Q: The target is a GNAT family N-acetyltransferase: MAGENASGSGRDERDGDNRASDERDGPDPRVRPGRTADADRIRELQSHLRQPSPDLLEYGLAVGAAQVSVADGRVVGYLLPVDAPNRPGVHVAELVVAPAFRREGRARGLLRAAIADADGPVTLQAHPDNDAALALYESLGFEVVERRPDAYADGDALVLRLG
The starting binder is a nanobody, numbered sequentially along its chain: EVQLVESGGGLVQAGGSLGLSCSASGLLVFAYPTGWYRQAPGKQREFVARIRTSGSADYADTVKGRFTISRDNAKNTVYLQMNSLKPEDTAVYYCSSRDFDSEQYWGQGTLVTVSS

Backbone model:
Amino acid sequence: MAGENASGSGRDERDGDNRASDERDGPDPRVRPGRTADADRIRELQSHLRQPSPDLLEYGLAVGAAQVSVADGRVVGYLLPVDAPNRPGVHVAELVVAPAFRREGRARGLLRAAIADADGPVTLQAHPDNDAALALYESLGFEVVERRPDAYADGDALVLRLG
Amino acid sequence: EVQLVESGGGLVQAGGSLGLSCSASGLLVFAYPTGWYRQAPGKQREFVARIRTSGSADYADTVKGRFTISRDNAKNTVYLQMNSLKPEDTAVYYCSSRDFDSEQYWGQGTLVTVSS
């Protein structure tokens, strides 16, 4: 999946990864909470986003909210959530999987970890043309709830919600 | 509850400078686009400046080059430095932030008067 910034700034990611392994209910063993030691590597991955949020990354690692996907001891993807300010729930602000590791179910694993940690609805944004990301989100039960004009530099965003 | 509290308004002569602050509680200023709008008497509220979660800033054309928006994450505060002020900058300045549900939060406003 290409890099995606789900908070109304940044670029679409895609990961239509529906791996054949039937592990939909179980935790992904490749996913763990992010640590402050992961910060430099996550900043490298942020380069796949048009509008990364470095201050949000620092915060998300400090409070233990970030999730990372690991291959051979190296972080190859991450998810950065933000709590809703006036309700239970979280927004997936950033979701990135390195290009060489896409289509391996890593974005799905990261999303499932964030959903499991959430105390309410989960939201994210996607570019309407990112069919792979939309298929992934729909497979997890997300539904489009809004089309937000000009939320990305190059056009509209779809806002999707689970819960 | 989300609260946005502006301060720093006052009377200043044309060509002068003034700094505004917006102190937030109930939301993190680096997690949502946060910025400033203003409303002159008899006019509609208009956009002035915004700092995005990325840290990049947007400005209205009428203030570019004269105003600078910034934030201090530790104090959960957004600032607007206004230089080279003109009488047409006279307005009530409002801090605003927008969450994921398109709900927009507003402060009470702080009055800036620029005398010629």
């Amino acid at each position: 999946m290409a890099g995606e910034n789900a908070s109304g700034s940044g670029r679409d990611e895609r990961d239509g990864d529906n791996r054949a392994s039937d592990e939909r209910d179980g935790p992904d063993p490749r996913v763990r909470p992010g640590r402050t030691a992961d910060a430099d590597r996550i900043r490298e991955l942020q380069s796949h986003l048009r509008q990364p949020s470095p201050d949000l990354l620092e915060y998300g690692l400090a409070v233990g909210a970030a999730q990372v996907s690991v291959a051979d001891g190296r972080v190859v993807g991450y998810l950065l959530p933000v709590d809703a300010p006036n309700r239970p729930g979280v927004h997936v602000a950033e979701l990135v999987v390195a290009p060489a590791f896409r289509r391996e179910g890593r974005a799905r694993g990261l999303l499932r970890a964030a959903i499991a940690d959430a105390d309410g609805p989960v939201t994210l944004q996607a570019h309407p043309d990112n069919d792979a990301a939309l298929a992934l989100y729909e497979s997890l039960g997300f539904e489009v709830v809004e089309r937000r004009p000009d939320a990305y530099a190059d056009g509209d965003a779809l806002v999707l919600r689970l819960g | 509850e989300v609260q946005l509290v502006e301060s720093g308004g006052g009377l200043v002569q044309a060509g002068g400078s003034l700094g505004l602050s917006c102190s937030a509680s109930g939301l993190l200023v680096f997690a949502y686009p946060t910025g400033w709008y203003r409303q002159a008497p008899g006019k509609q509220r208009e956009f002035v400046a915004r700092i995005r979660t990325s840290g990049s800033a947007d400005y209205a054309d009428t203030v570019k080059g004269r105003f600078t928006i910034s934030r201090d994450n530790a104090k959960n505060t957004v600032y607007l430095q206004m230089n080279s002020l003109k009488p047409e900058d006279t307005a009530v300045y409002y801090c605003s932030s927008r969450d994921f549900d398109s709900e927009q939060y507003w402060g009470q406003g702080t009055l800036v008067t620029v005398s010629s």
Where do they meet?

A: The site spans the target's helical Asp55, Leu56 and Tyr59, strand residues including Val82, His91 and Arg148, and loops carrying Gln51, Ser53, Pro85 and Arg87. The nanobody's CDR1 lies against the helix, Val82 and Pro85, its CDR2 meets Gln51 and Ser53, and its CDR3 reaches Pro85, Arg87, His91 and Arg148. All structures and binding effects here are computed, not measured.

Q: Is the CDR3 candidate Phe100Leu + Ser102Asn predicted to be the better binder?

A: No, predicted comparable, so the starting design stays. Leu100 keeps phenylalanine's contacts with target His91 and Arg148 and reaches Thr123 and Gln125, while Asn102 hydrogen-bonds to target Glu146. The added contacts bring no evident gain.

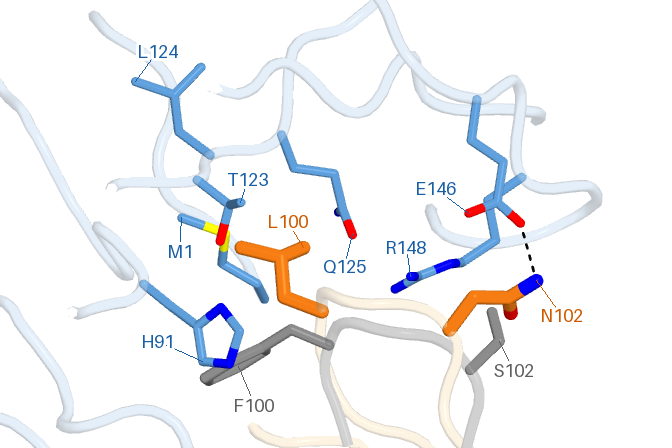
Phe100Leu + Ser102Asn, with old side chains gray, new ones orange, and target residues including His91, Glu146 and Arg148 blue. These views use one predicted model apiece and draw its polar contacts as dashes; the description keeps to bonds found in a majority of the models.

Q: How does Gly26Ile + Tyr32Leu + Thr53Ser rate for affinity?

A: Strongly negative, by prediction, with no reliable pose. In CDR1, Gly26 grazes target Pro85, and Tyr32 rests on Val82 and Pro85 and bonds to Asp83's backbone. CDR2's Thr53 bonds to target Ser53. No single mutation can be blamed.

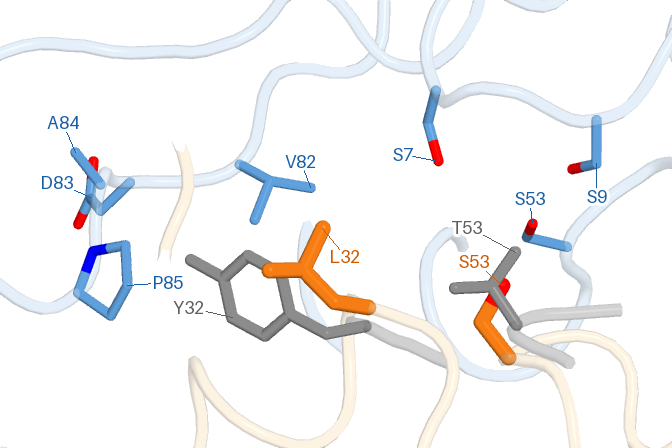
Thr53Ser and Tyr32Leu laid onto the earlier pose, near target Ser53, Val82 and Pro85.

Q: How does binding shift, if at all, with Phe100Tyr?

A: It isn't predicted to shift. The ring stays on target His91 and adds Gln125 but loses the backbone hydrogen bond to Arg148, perhaps an even trade.

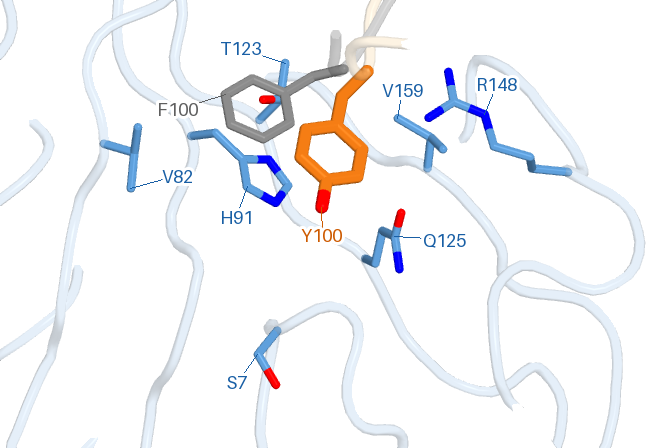
Phe100Tyr near target His91, Gln125 and Arg148.

Q: Does Leu27Tyr + Phe100Asp bring stronger binding than the best design so far?

A: No, predicted binding is about equal. CDR1's Tyr27 settles on target Pro85, which leucine only brushes. Asp100 stays against target His91 and swaps the Arg148 bond for an Arg87 salt bridge and a Thr123 hydrogen bond. Polar contacts may compensate for the ring here.

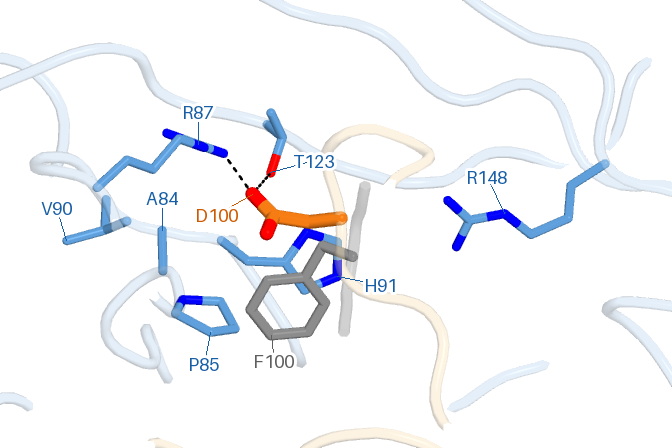
Phe100Asp near target Arg87, His91 and Thr123.

Q: Is Pro33Glu, in CDR1, predicted to bind better?

A: Yes, predicted better, and it is carried forward. Neither residue touches the target consistently, though the nanobody's Tyr105 gains contact with target Pro85. Removing proline may relax the loop, but the contacts leave the cause unclear.

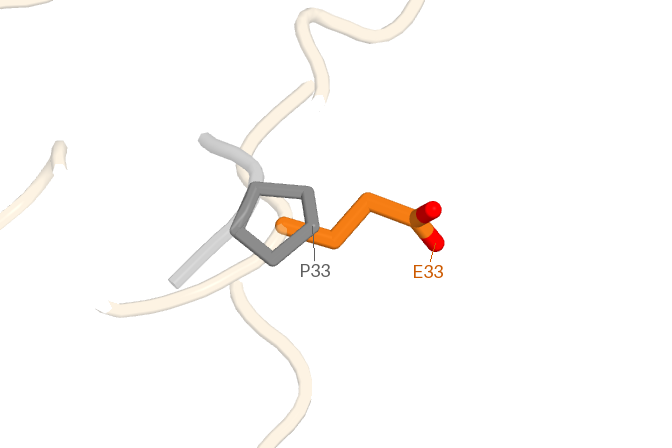
Pro33Glu, with no target residue close enough to draw.

Q: How would you rate Leu28Trp + Phe30Asp + Phe100Leu?

A: Most likely very negative, and no dependable pose emerges. Leu28 and Phe30 normally cover target Tyr59, with Phe30 also on Asp55 and Leu56, while Phe100 lies on His91. Aspartate at 30 would remove a hydrophobic ring and put like charge near target Asp55, a plausible but unisolated cause.

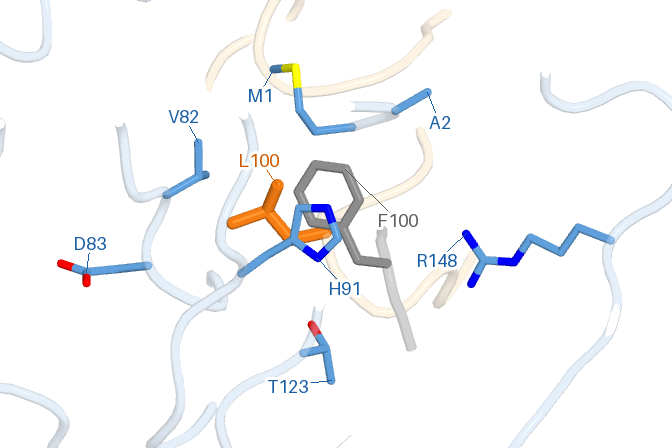
Phe100Leu laid onto the earlier pose, near target Val82, His91 and Arg148.

Q: Which way does binding move with Leu28Tyr + Phe30Asn + Arg98Asp?

A: Far downward in the prediction, with the pose uncertain. The hydrophobic pair on the target helix is again replaced, and CDR3 gives up Arg98's salt bridge to target Glu146. Either loss could matter.

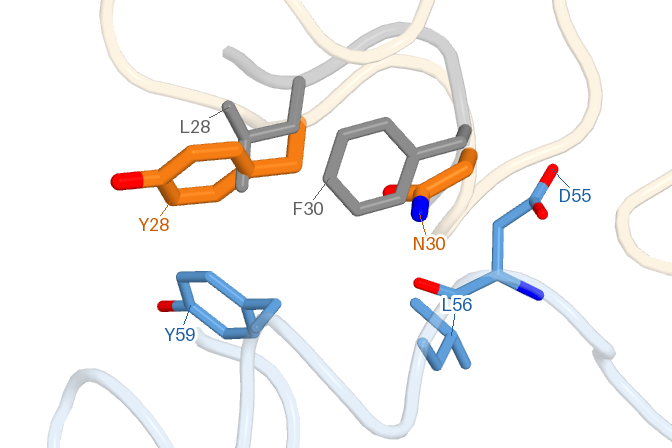
Phe30Asn and Leu28Tyr near target Asp55, Leu56 and Tyr59.

Q: Does Arg52Ile + Thr53Ser + Ser56Asp, in CDR2, strengthen binding?

A: Yes, stronger binding is predicted, and all three are kept. Ile52 gives up arginine's bond to the backbone of target Ala151 and only skims Gln51. The nanobody's Ser53 keeps threonine's hydrogen bond to target Ser53 and adds a backbone one. Position 56, previously without lasting contact, now bonds to target Gln51. Better polar pairing may explain the shared gain.

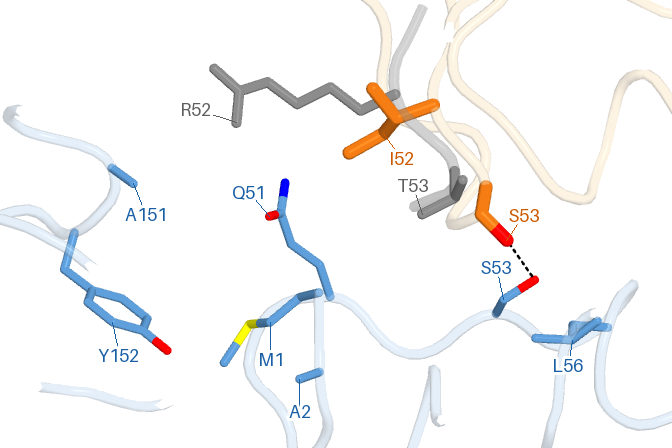
Thr53Ser and Arg52Ile near target Gln51, Ser53 and Ala151.

Q: Is Phe100Tyr predicted to be better on this background?

A: No, predicted comparable. Both rings lie on target His91 and both residues keep the backbone bond to Arg148, so the hydroxyl appears to add little.

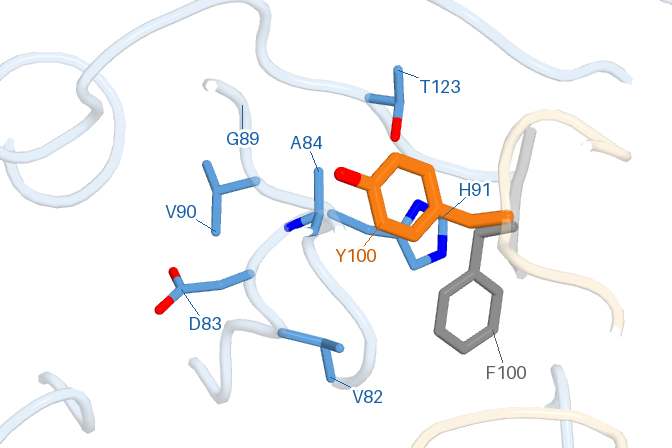
Phe100Tyr near target Val82, His91 and Thr123.

Q: Is Gly26Asn + Leu28Trp + Ser54Thr positive, negative or null?

A: Markedly negative, most likely. Position 26 still skirts target Pro85 and Asn86, Trp28 adds a hydrogen bond while staying on Tyr59, and Thr54 remains against Gln51. Elsewhere, the nanobody's Glu1, Leu27 and Asp56 lose their contacts with target Asn86, Pro85 and Gln51, respectively, suggesting a disturbed fit.

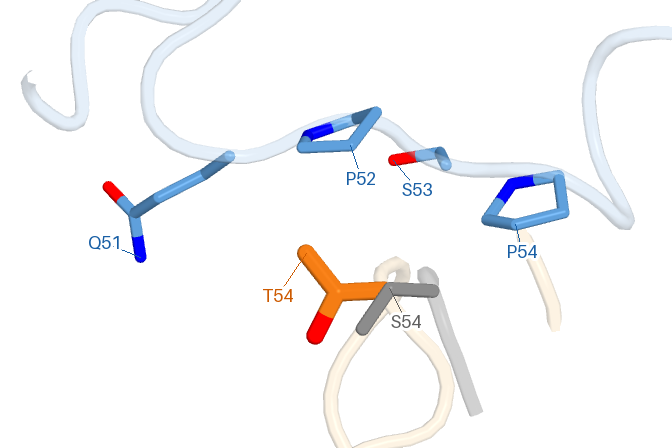
Ser54Thr beside target Gln51, Pro52 and Ser53.

Q: What happens to binding with Tyr32Ala + Asp101Phe?

A: It is predicted to rise, making this the best design so far. Ala32 abandons tyrosine's contacts with target Val82, Asp83 and Pro85. In CDR3, Phe101 trades a salt bridge with target Arg87 for packing against Ala84, Gly89, Val90, His91 and Thr123, while Phe100 now also reaches target Leu56 and Ala93. The smaller residue at 32 may make room for the rings to cover this largely nonpolar surface, though neither mutation is tested alone.

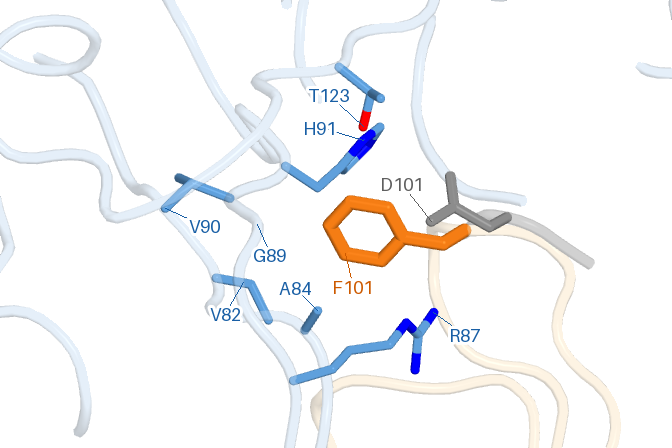
Asp101Phe among target Ala84, Arg87, Val90, His91 and Thr123.

Q: Does Ser53Asn + Asp99Glu + Phe100Glu give stronger binding?

A: No, predicted binding weakens sharply, leaving no trustworthy pose. The mutations alter the bonding partner of target Ser53, lengthen the acid paired with target Arg87, and put charge where Phe100 meets target Leu56, Val82 and Ala93. Aspartate at 100 is tolerated in an earlier candidate, so any penalty for charge may depend on the new packing.

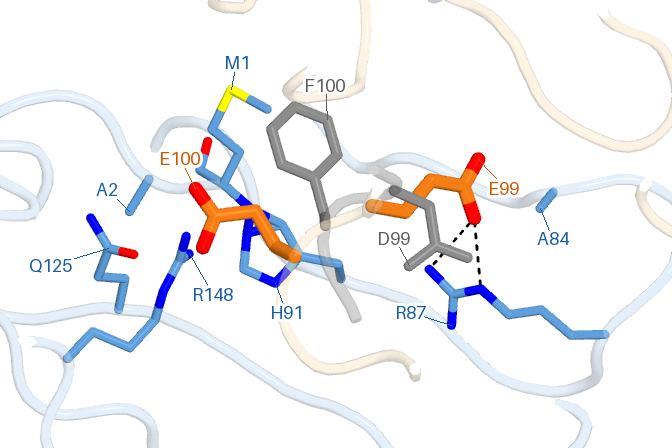
Phe100Glu and Asp99Glu near target Arg87, His91 and Arg148.

Q: Is Ser54Thr alone predicted to be the better binder?

A: No, predicted far worse. Threonine still touches target Gln51, but the nanobody's neighboring Ser53 loses a hydrogen bond to target Ser53. The extra methyl group probably crowds this turn, which could also account for the earlier candidate containing it.

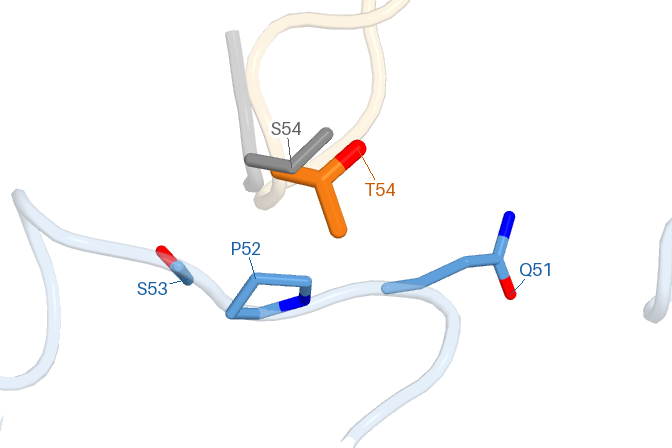
Ser54Thr beside target Gln51, Pro52 and Ser53.

Q: What is the rating for Ser54Met + Phe100Trp + Ser102Phe?

A: Very negative, most likely, without a credible pose. All three add bulk: beside target Gln51, against His91, and where the nanobody's Ser102 hydrogen-bonds to target Arg148. Crowding is plausible, but its source is unresolved.

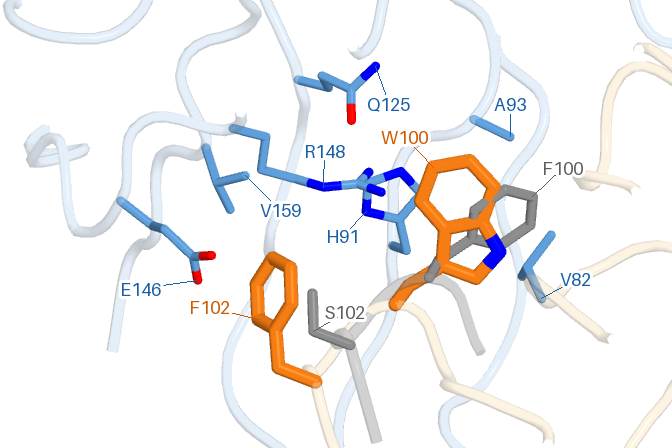
Phe100Trp and Ser102Phe near target His91, Glu146 and Arg148.

Q: Does binding shift with Glu33Lys + Phe100Leu?

A: It shifts downward in the prediction. Lys33 lacks glutamate's faint contact with target Met1. Leu100 holds target Val82 and His91 but no longer reaches Met1, Leu56 or Ala93, and Phe101 loses target Thr123. Leucine may now be too small, though the charge reversal could contribute.

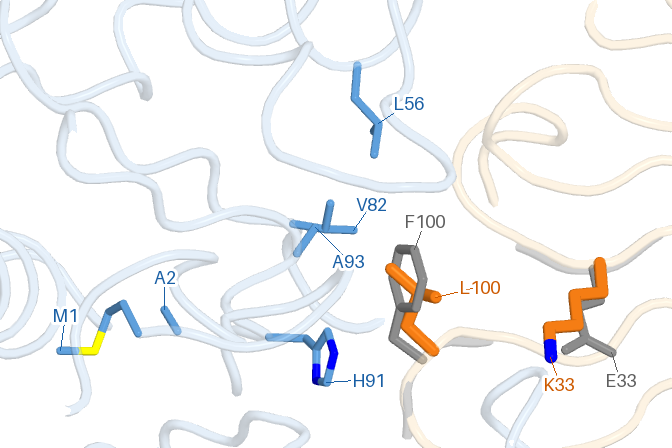
Phe100Leu and Glu33Lys near target Met1, Leu56, Val82 and His91.

Q: Does Arg98Lys + Ser102Gly + Glu103Gln, in CDR3, bring stronger binding?

A: Yes, by prediction, and all three carry forward. Arg98 touches target Met1 and sits near the like-charged Arg148, whereas Lys98 makes no lasting contact. Gly102 loses serine's bond to target Arg148, but Phe101 gains a backbone bond to it. Position 103 remains at the fringe of target Arg87. Less repulsion and a more flexible loop may both help.

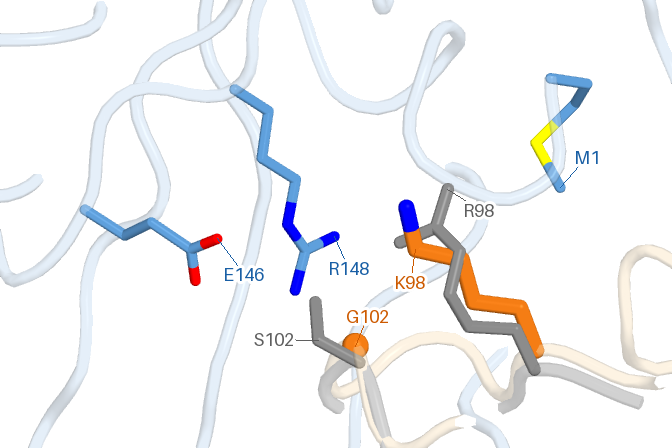
Ser102Gly and Arg98Lys near target Met1, Glu146 and Arg148.

Q: Is Phe100Trp predicted to bind better?

A: No, predicted worse. Tryptophan keeps phenylalanine's contacts, including target Leu56, Val82, His91 and Ala93. However, Phe101 picks up target Pro85 and loses its backbone bond to Arg148, suggesting that the larger ring displaces its neighbor.

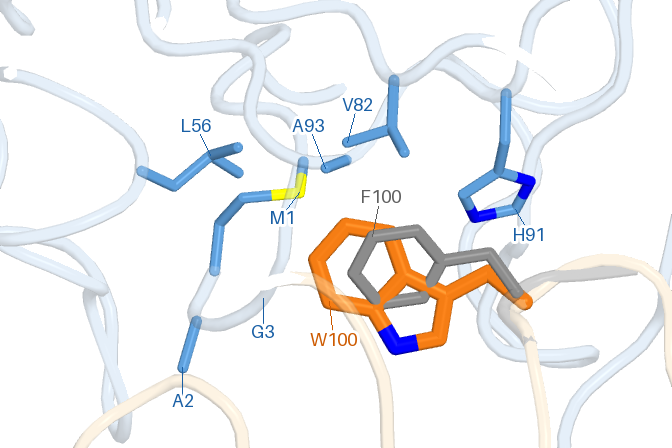
Phe100Trp among target Leu56, Val82, His91 and Ala93.

Q: Which design is best overall?

A: It carries Tyr32Ala + Pro33Glu + Arg52Ile + Thr53Ser + Ser56Asp + Arg98Lys + Ser102Gly + Glu103Gln + Asp101Phe, and is predicted to bind far better than the start, with a confidently modelled interface. Its sequence is: EVQLVESGGGLVQAGGSLGLSCSASGLLVFAAETGWYRQAPGKQREFVARIISSGDADYADTVKGRFTISRDNAKNTVYLQMNSLKPEDTAVYYCSSKDFFGQQYWGQGTLVTVSS

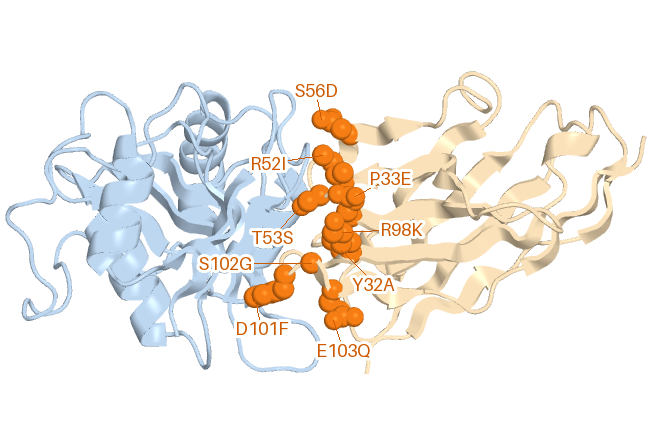
The final complex, with the target pale blue, the binder pale orange and the changed side chains as orange spheres.

Q: What does this target want from a binder?

A: The predictions favor hydrophobic cover of two patches. The nanobody's Leu28 and Phe30 cover the helix at target Tyr59. Its Phe100 and Phe101, in a design with alanine at 32, cover the strands around target His91 and make backbone bonds to Arg148.

Polar contacts surround these patches. Small serines at nanobody positions 53 and 54, together with Asp56, suit target Gln51 and Ser53. Framework Arg71 and Asn73 pair with target Asp55, and CDR3's Asp99 pairs with target Arg87. Glutamate is favored over proline at nanobody position 33, for unclear reasons.

The predictions argue against enlarging the nanobody's position 54, against tryptophan at 100 once both rings are seated, and, less certainly because other mutations accompany them, against polar replacements for Phe30 or bulkier ones for Leu28.